# Fitting an antibody to a Campylobacter RusA-family nuclease

The surface this antibody covers is made mostly of β-strands, with hydrophobic side chains lying among charged ones and a few loop residues alongside. It belongs to a RusA-family endodeoxyribonuclease from Campylobacter, and the sequence shown may be one domain of that protein.

Target sequence: MKLVYVLRLENLTYNPVPYKRTTQRQKWVDKGYKKYLAFKELLRWQFKAQNKAEPRLSGRYHVSIVATYKDKTHGDTDNIAKGVNDALFSDDKLVSGDYDFRYGKFGGLEVKIYKVE

Starting antibody Fv, heavy and light variable domains: VH: EVQLQESGPSLVKPSQTLSLTCSVTGDSVSKGSYSWIRKFPGNKLEYMGYIFDGGITLYHPSLKSRISITRDTSKNQHYLQLSSVTTEDTATYYCANTRAKYWGEGTLVTVSA VL: DIVLTQSPATLSVTPGDSVSLSCRASQSIGEYLHWYQQKSHESPRLLIKYAEQRLSGIPSRFSGSGSGTDFTLSINSVETEDFGMYFCQQNESLPATFGGGTKLEIK

The predicted pose of the binder on its target:
């Protein structure tokens, strides 16, 4: 596999936001879902800006993720990878990944995307 | 807690294939990602390659023609094969998870005529 | 490949001394530098990840610092159990690479 894209979010004043699922009705009132949608839009916009590519990747990929938390007020970290896959890929069933986290002065996220085959 | 254990022969002749098994407990090989690392005489450590979830592999460029990392999810094991070995492949072989927090005990493999 | 150069190759110290071990990368790796300890007849043990973050159960006398290309592992008041090999490892670029190691030995 070959590294094809890198997405870096740095100096966030908040922790990376995990994937949140909601229903069609609840999406208008669910503050957690709105927070996730805002973060998803940031991911997609920054991916396009940094890689000059559409954040709708198709095909087989491996994704390596390191989240930086500014404090311990974060939730379950497993959902960070799901959120990244939801933001950047047209079919996340073709995406494998590995995930780690660390602490720092600011929130952040590093996403390395490898094309398989 | 994740535990890893290498097994296989301790002596291999030059030109043969080195075959090692890593047995995993406390984690599922089908969902986890693992690596093989070796330590040469003289204390030099080398990542040999990775097997990620879904069975995708990444090999060290210097080994890509000789290495194969595979898995058997029903036995919760993953495997290293290194073909055409020479005495320069004499090392202690470790299996580890991808980010090398958990390591097996290591097994010394000597390549000698 | 990213080359990690560790220095010195050997440190001879008396228990109670404080020491610093150096790791230098051939190109910037940000903070993606990790420190391992390996004692005789044991597997490597991860001490510090991402330059400065001590893992749970690692004594506070171990600390890490650095960013980019220059990194330091410090041991404040070496204890007899600390003697052994120390390796740095980077995973900014796959495949990950290790430094050549520093041997910490009793004087």

None of these binders has been made or assayed, so every structure and binding effect here is a prediction. Numbering runs sequentially along each chain rather than following an antibody scheme. Antibody residues are marked heavy or light. Each trial mutates the template, meaning the best design so far.

## Trial 1. What does heavy I56M + light K49L do?

The pair is predicted to be very harmful, and the starting design remains the template. Heavy I56, in CDR-H2, lies against target V116. Light K49, a framework residue, forms a salt bridge with target D100 and a hydrogen bond to the backbone of target F101.

Leucine can do neither job, which may explain the loss. However, the mutant cannot be placed reliably on the target, and neither mutation is tested alone.

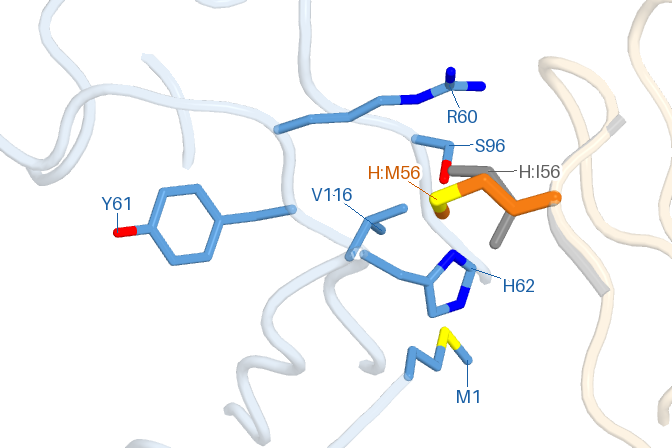
Heavy I56M is shown near target M1, S96 and V116, with the old side chain gray, the new one orange and target residues blue. Only one of the repeated predictions is pictured each time, with dashes for its possible hydrogen bonds; the description keeps to bonds found in a majority of the models.

## Trial 2. How does heavy G54K fare?

The modelled interface improves, and this design becomes the template. Glycine at this CDR-H2 position has no lasting contact with the target. Lysine reaches across to hydrogen-bond with the backbone of target V95 and rest against target S96, while light E31 loses its packing against target R102.

A long side chain ending in a hydrogen-bond donor plausibly suits a spot where backbone carbonyls are within reach.

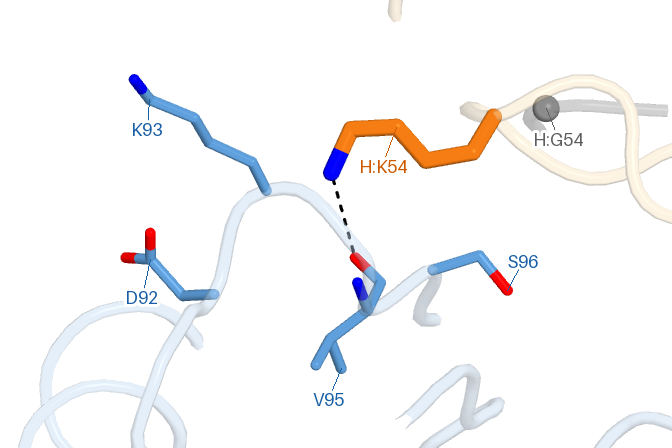
Heavy G54K is shown with target D92, K93, V95 and S96.

## Trial 3. What follows from light Y50H?

This mutation is predicted to be deleterious, so the tyrosine stays. From CDR-L2, light Y50 packs against target V66, D100 and R102 and hydrogen-bonds to D100. Histidine preserves that bond and the contacts with V66 and R102, but no longer packs against D100.

New packing by light K49 on target D100 and by heavy R99 on target Y99 does not compensate. The larger tyrosine ring probably fills this space better.

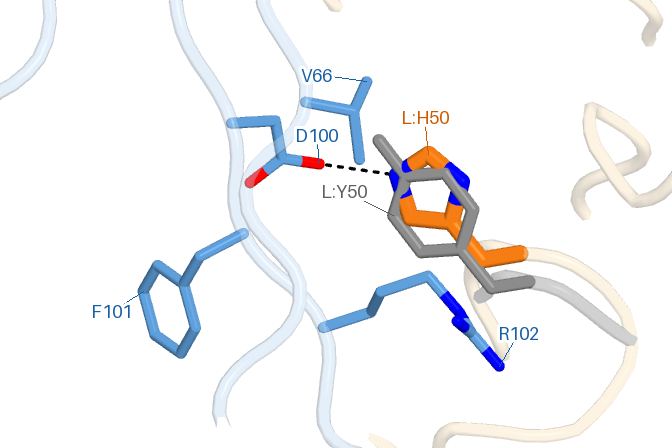
Light Y50H is shown with target V66, D100 and R102.

## Trial 4. What is the effect of heavy L58R?

It is predicted to be harmless but brings no gain, and the template is unchanged. Leucine and arginine at this CDR-H2 position both lean on target M1. Arginine's hydrocarbon stem can presumably stand in for leucine, while its charge finds no partner on the target.

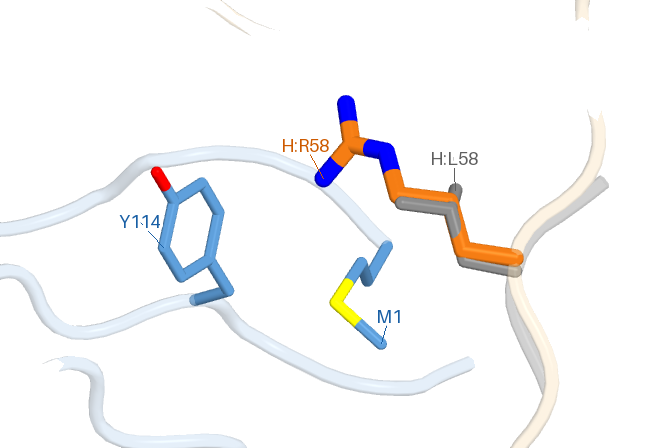
Heavy L58R is shown with target M1 and Y114.

## Trial 5. Where does heavy K54Q + light Q53I lead?

The modelled interface deteriorates sharply, and both mutations are dropped. Heavy Q54 still touches target S96 but lacks the lysine's bond to the V95 backbone. In CDR-L2, light Q53 packs against target R102 and Y103 and hydrogen-bonds to the Y103 backbone, whereas isoleucine retains only the R102 contact.

Each mutation removes a bond to the target's main chain, so either or both could be responsible.

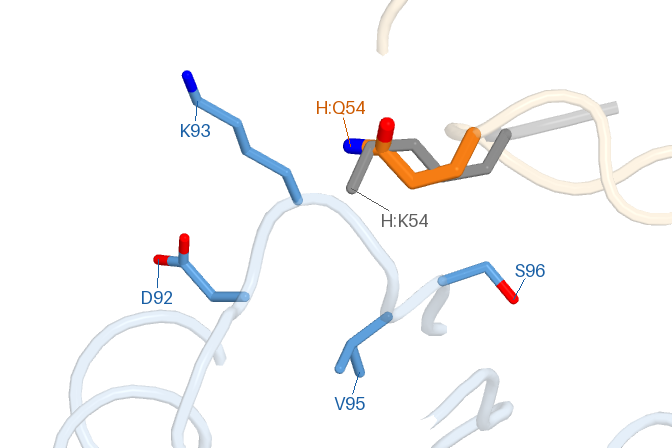
Heavy K54Q is shown with target K93, V95 and S96.

## Trial 6. What comes of heavy D53T + light E92D?

The pair is predicted to be neutral, leaving the template as it is. In CDR-H2, threonine keeps the hydrogen bond from heavy D53 to the backbone of target G97, though it gives up packing against target S96. Heavy I56 now touches S96, and heavy K54 adds a bond to the target K93 backbone.

In CDR-L3, light D92 behaves like the glutamate, keeping a salt bridge and a backbone hydrogen bond with target K112 while sitting near the like-charged target E110. Preserving these polar links may be why so little changes.

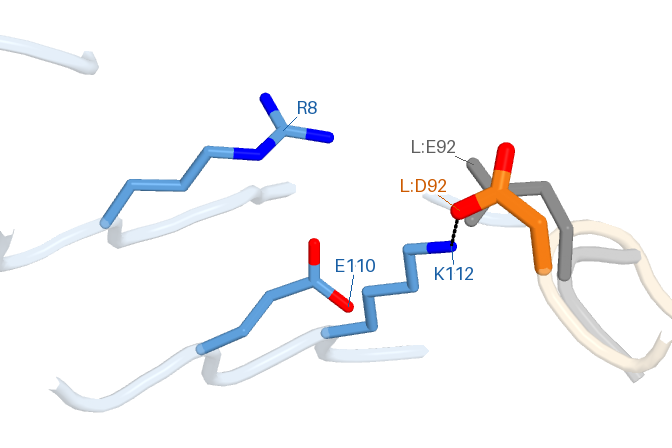
Light E92D is shown with target R8, E110 and K112.

## Trial 7. What happens with heavy F52I?

This mutation is predicted to be strongly deleterious and is not kept. Both side chains reach from CDR-H2 to target M1 and H62, and heavy K54 even gains contacts with target K93 and V95.

The contacts therefore do not explain the loss. A flat aromatic ring may fit against methionine and histidine more closely than branched isoleucine can.

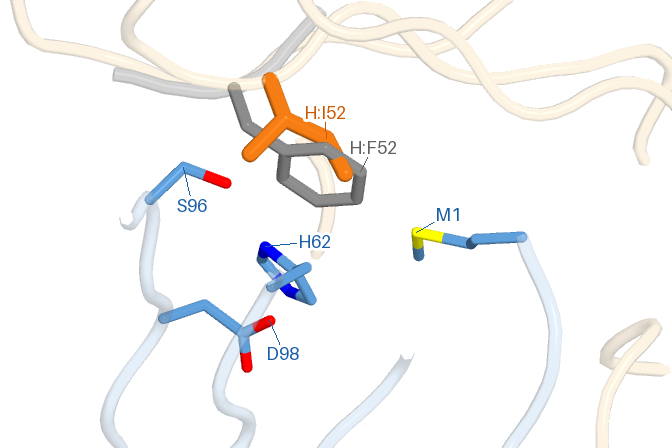
Heavy F52I is shown with target M1, H62, S96 and D98.

## Trial 8. How does heavy D53E + light L94S turn out?

The combination is predicted to be harmful, and the template stands. Heavy E53 retains the aspartate's contacts with target S96 and G97. Its neighbour, heavy K54, shifts from target S96 toward K93 and V95.

In CDR-L3, light L94 rests against target Y114, but the small, polar serine makes no lasting contact. Losing that hydrophobic packing is a plausible cause, although the paired mutations leave it unproven.

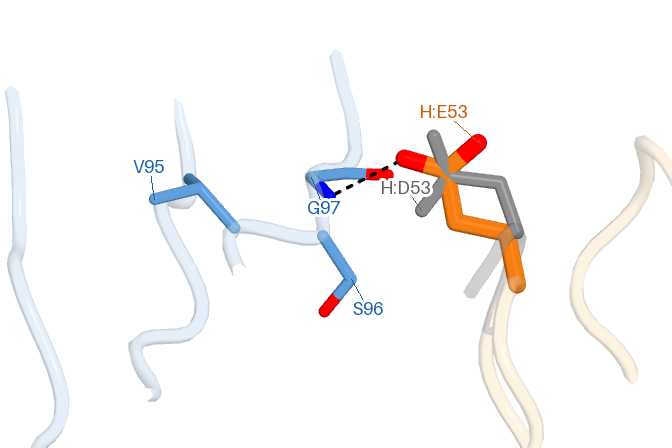
Heavy D53E is shown with target V95, S96 and G97.

## Trial 9. What about heavy F52L + heavy D53Y + heavy T98R + light Y32L?

The modelled interface deteriorates badly, so none is retained. Heavy L52 still meets target M1 and H62, while heavy Y53 touches target S96 but loses the G97 backbone bond. In CDR-L1, light Y32 packs against target V66 and E110 and hydrogen-bonds to E110, but leucine only grazes E110.

In CDR-H3, heavy T98 hardly reaches target D98, whereas arginine forms a salt bridge with it and a hydrogen bond to target S64. Any benefit from those bonds appears to be outweighed by the other changes.

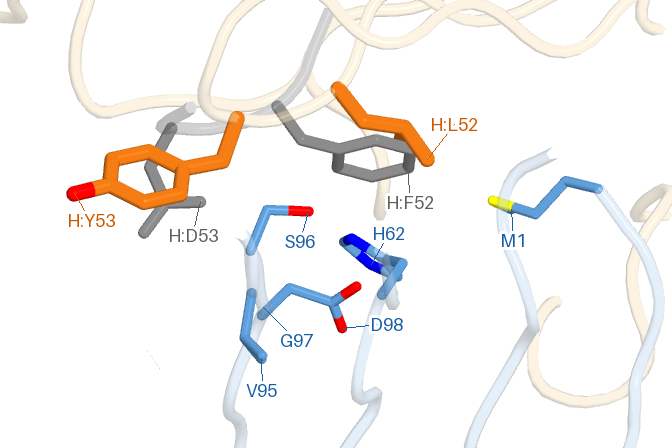
Heavy F52L + heavy D53Y is shown with target M1, H62, S96 and G97.

## Trial 10. What does heavy D53N + heavy K54G + light Q53N + light N91S produce?

The set is predicted to be neutral and does not replace the template. Heavy N53 keeps its predecessor's contacts with target S96 and G97, and light N53 does likewise with target R102 and Y103. Light position 91, in CDR-L3, has no lasting target contact as either residue.

Heavy G54 gives up the lysine's contacts and merely brushes target R60, while light E31 packs against target R102 again. Given trial 2, something may be offsetting the missing lysine, but the contacts do not settle what.

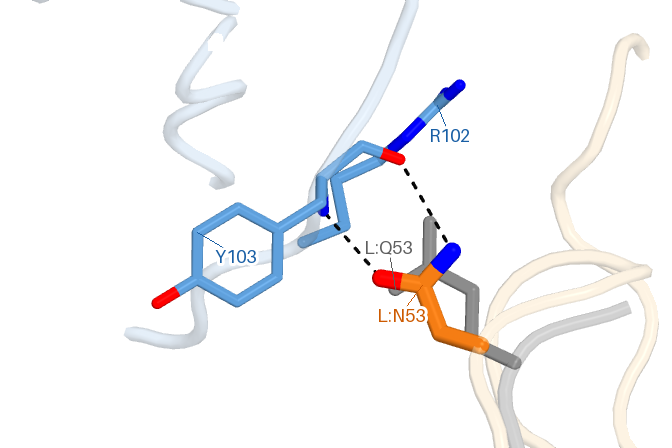
Light Q53N is shown with target R102 and Y103.

## Trial 11. What is the result of heavy K101R?

The swap is predicted to be harmless, with no advantage, so the template keeps its lysine. Neither side chain at this CDR-H3 position engages the target consistently, and the positive charge is conserved. Light E31 regains its packing against target R102, with no evident benefit.

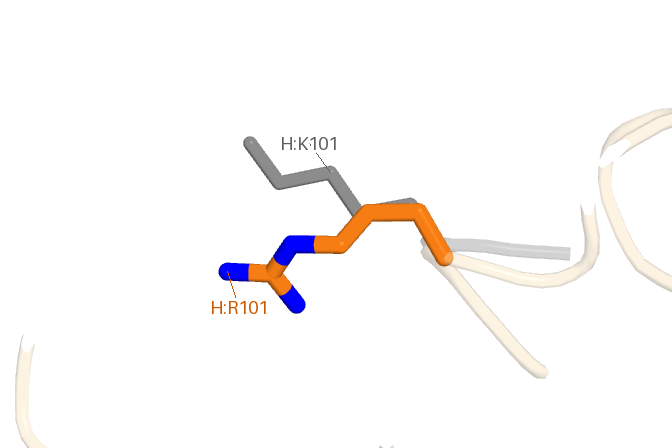
Heavy K101R is shown with no target residue close enough to be drawn.

## Trial 12. How does heavy F52W + heavy L58A + light Y32F + light Y50V perform?

Together they are predicted to be highly deleterious and are discarded. Heavy W52 packs against target M1 and H62 and adds a hydrogen bond to H62, and heavy A58 still touches M1.

The visible losses are in the light chain. Light F32 keeps its packing but has no hydroxyl to bond with target E110. Light V50 touches only target R102, abandoning V66 and D100. These losses offer a likely explanation, though the tryptophan's own effect remains unknown.

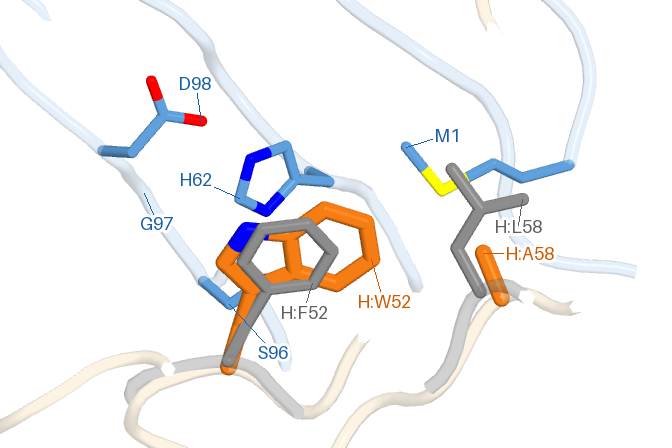
Heavy F52W + heavy L58A is shown with target M1, H62 and D98.

## Trial 13. What happens under heavy K54Y + heavy R99Q?

The modelled interface deteriorates greatly, and the template is retained. Heavy Y54 rests on target S96 without bonding to the V95 backbone. In CDR-H3, heavy R99 forms a salt bridge with target D98 and packs against target D100. Glutamine keeps the packing but trades the salt bridge for a hydrogen bond to the target Y99 backbone.

Both mutations remove positive charge beside an acidic stretch of the target, which may account for the result.

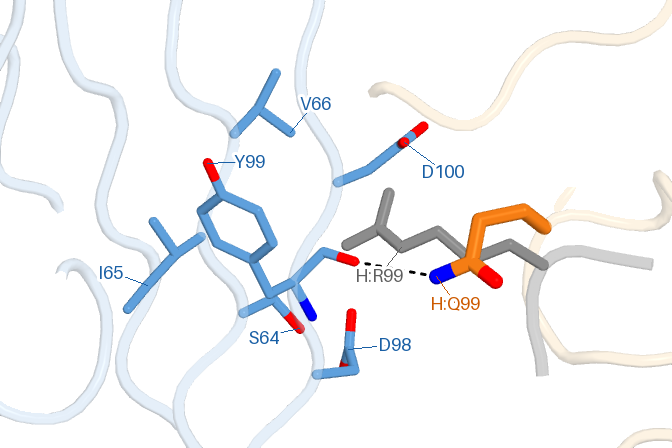
Heavy R99Q is shown with target D98, Y99 and D100.

## Trial 14. What comes from heavy D53S + heavy K54G + light Y32S + light E92L?

This set is predicted to be severely harmful and is left behind. The mutant has no dependable binding orientation, so its contacts cannot be read.

In the template, heavy D53 and K54 hold the backbone of target G97 and V95, light Y32 bonds to target E110, and light E92 pairs with target K112. Shrinking the first three side chains and removing the last one's charge probably weakens both chains' grip at once.

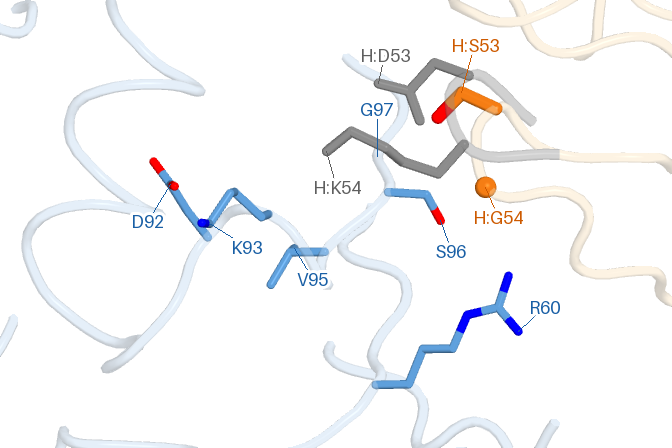
Heavy K54G + heavy D53S is shown with target V95, S96 and G97.

## Trial 15. What does heavy I56V + light G30R do?

The pair is predicted to be beneficial and becomes the template, joining heavy G54K. Heavy V56 keeps the contact with target V116, and heavy K54 adds a bond to the target D92 backbone.

In CDR-L1, light G30 has no lasting contact, but arginine forms salt bridges with target E10 and E110. It also packs against target R8, despite their like charges. The neighbouring glutamates probably offset that repulsion, making the arginine the likelier source of the gain, though it is not tested alone.

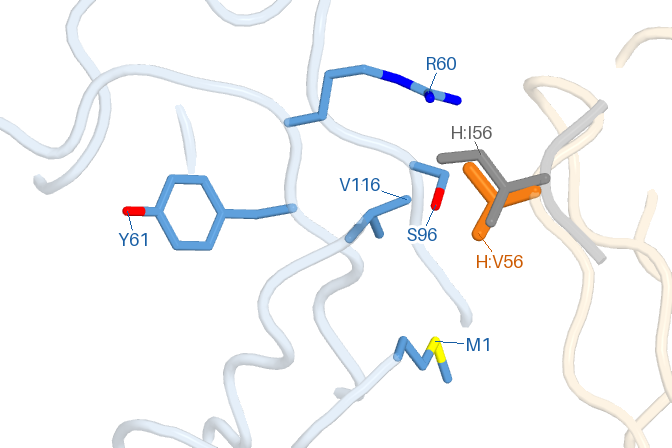
Heavy I56V is shown with target M1, S96 and V116.

## Trial 16. How does heavy K54R + heavy R99A + light Y32I + light L94G fare?

The modelled interface deteriorates steeply, so the template does not change. Heavy R54 stays engaged, bonding to the backbone of target K93 and V95 and packing against K93 and S96.

Heavy A99, light I32 and light G94 all lack lasting contacts. That removes the salt bridge to target D98, the tyrosine's hold on target V66 and E110, and a faint touch on target M1 and Y114. Salt bridges from light R30 to target E10 and from light E92 to target R8 also disappear. With so much lost, heavy R54 cannot be judged separately.

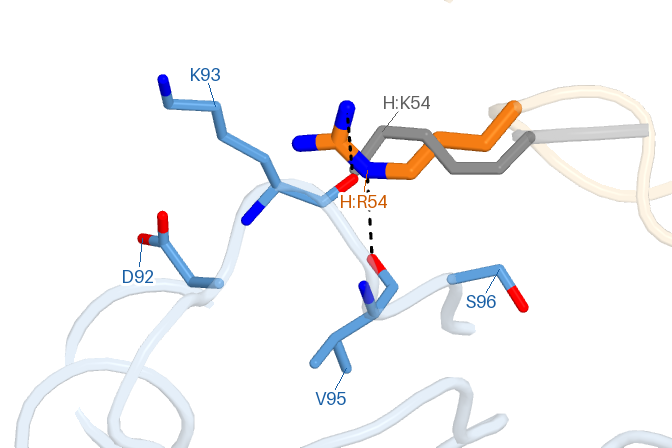
Heavy K54R is shown with target D92, K93, V95 and S96.

## Trial 17. What follows from light A51V + light Q53N + light S93E + light P95M?

The set is predicted to be helpful, and all four mutations enter the template. Light N53 keeps the packing and backbone bond with target Y103 but no longer packs against R102. Light position 51 in CDR-L2 and positions 93 and 95 in CDR-L3 make no lasting target contact before or after.

Elsewhere, light E31 gains packing against target R102 and light L94 against target H62, while heavy K54 loses its bond to target D92 and heavy L58 leaves target M1. The loops may settle differently, but the contacts give no clear explanation and no single mutation can be credited.

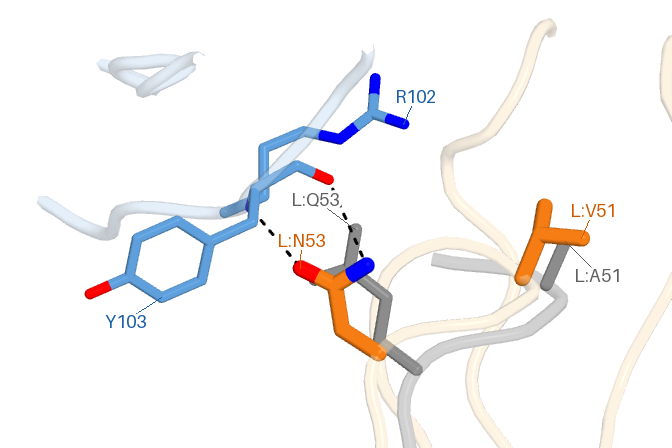
Light Q53N + light A51V is shown with target R102 and Y103.

## The resulting design

The best design overall comes from trial 17 and carries heavy G54K + I56V and light G30R + A51V + Q53N + S93E + P95M. Its interface is modelled with confidence and is predicted to be far better than the starting one.

Final sequences: VH: EVQLQESGPSLVKPSQTLSLTCSVTGDSVSKGSYSWIRKFPGNKLEYMGYIFDKGVTLYHPSLKSRISITRDTSKNQHYLQLSSVTTEDTATYYCANTRAKYWGEGTLVTVSA VL: DIVLTQSPATLSVTPGDSVSLSCRASQSIREYLHWYQQKSHESPRLLIKYVENRLSGIPSRFSGSGSGTDFTLSINSVETEDFGMYFCQQNEELMATFGGGTKLEIK

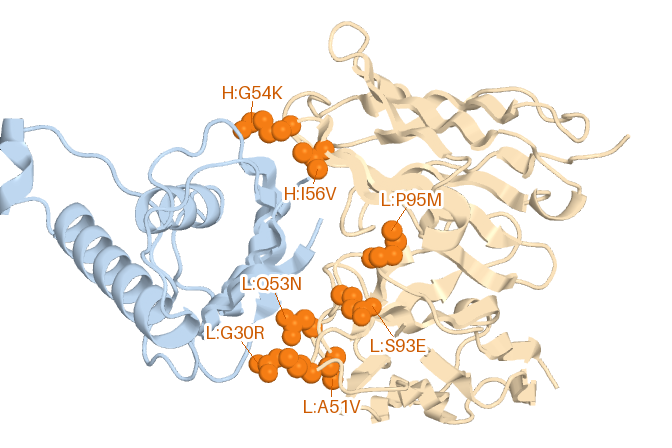
The whole final complex is shown with the target pale blue, the binder pale orange and the side chains that differ from the start as orange spheres.

## What this target wants from a binder

The predictions favor aromatic packing at heavy F52, against target M1 and H62, and at light Y50, against target V66, D100 and R102. Single mutations support both choices. Evidence from combined mutations also favors tyrosine at light 32, where it covers target V66 and bonds to E110, and leucine at light 94, near target Y114.

The favored charges complement the target: heavy R99 faces D98, light K49 faces D100, light R30 faces E10 and E110, light E31 faces R102, and an acidic light 92 faces K112. Most of these rest on contacts and grouped mutations rather than isolated tests.

The target's exposed backbone offers further anchors. Lysine at heavy 54 is predicted to help near target V95, although one combination does as well without it. Aspartate, asparagine or threonine at heavy 53 can bond to target G97, and glutamine or asparagine at light 53 can bond to target Y103. Heavy 58 and 101 each tolerate arginine.

The predictions argue against replacing heavy F52 or the light tyrosines with smaller side chains, removing charges that pair with the target, and giving up backbone hydrogen bonds. In these models, a new bond at one position does not rescue a design that sheds established contacts elsewhere.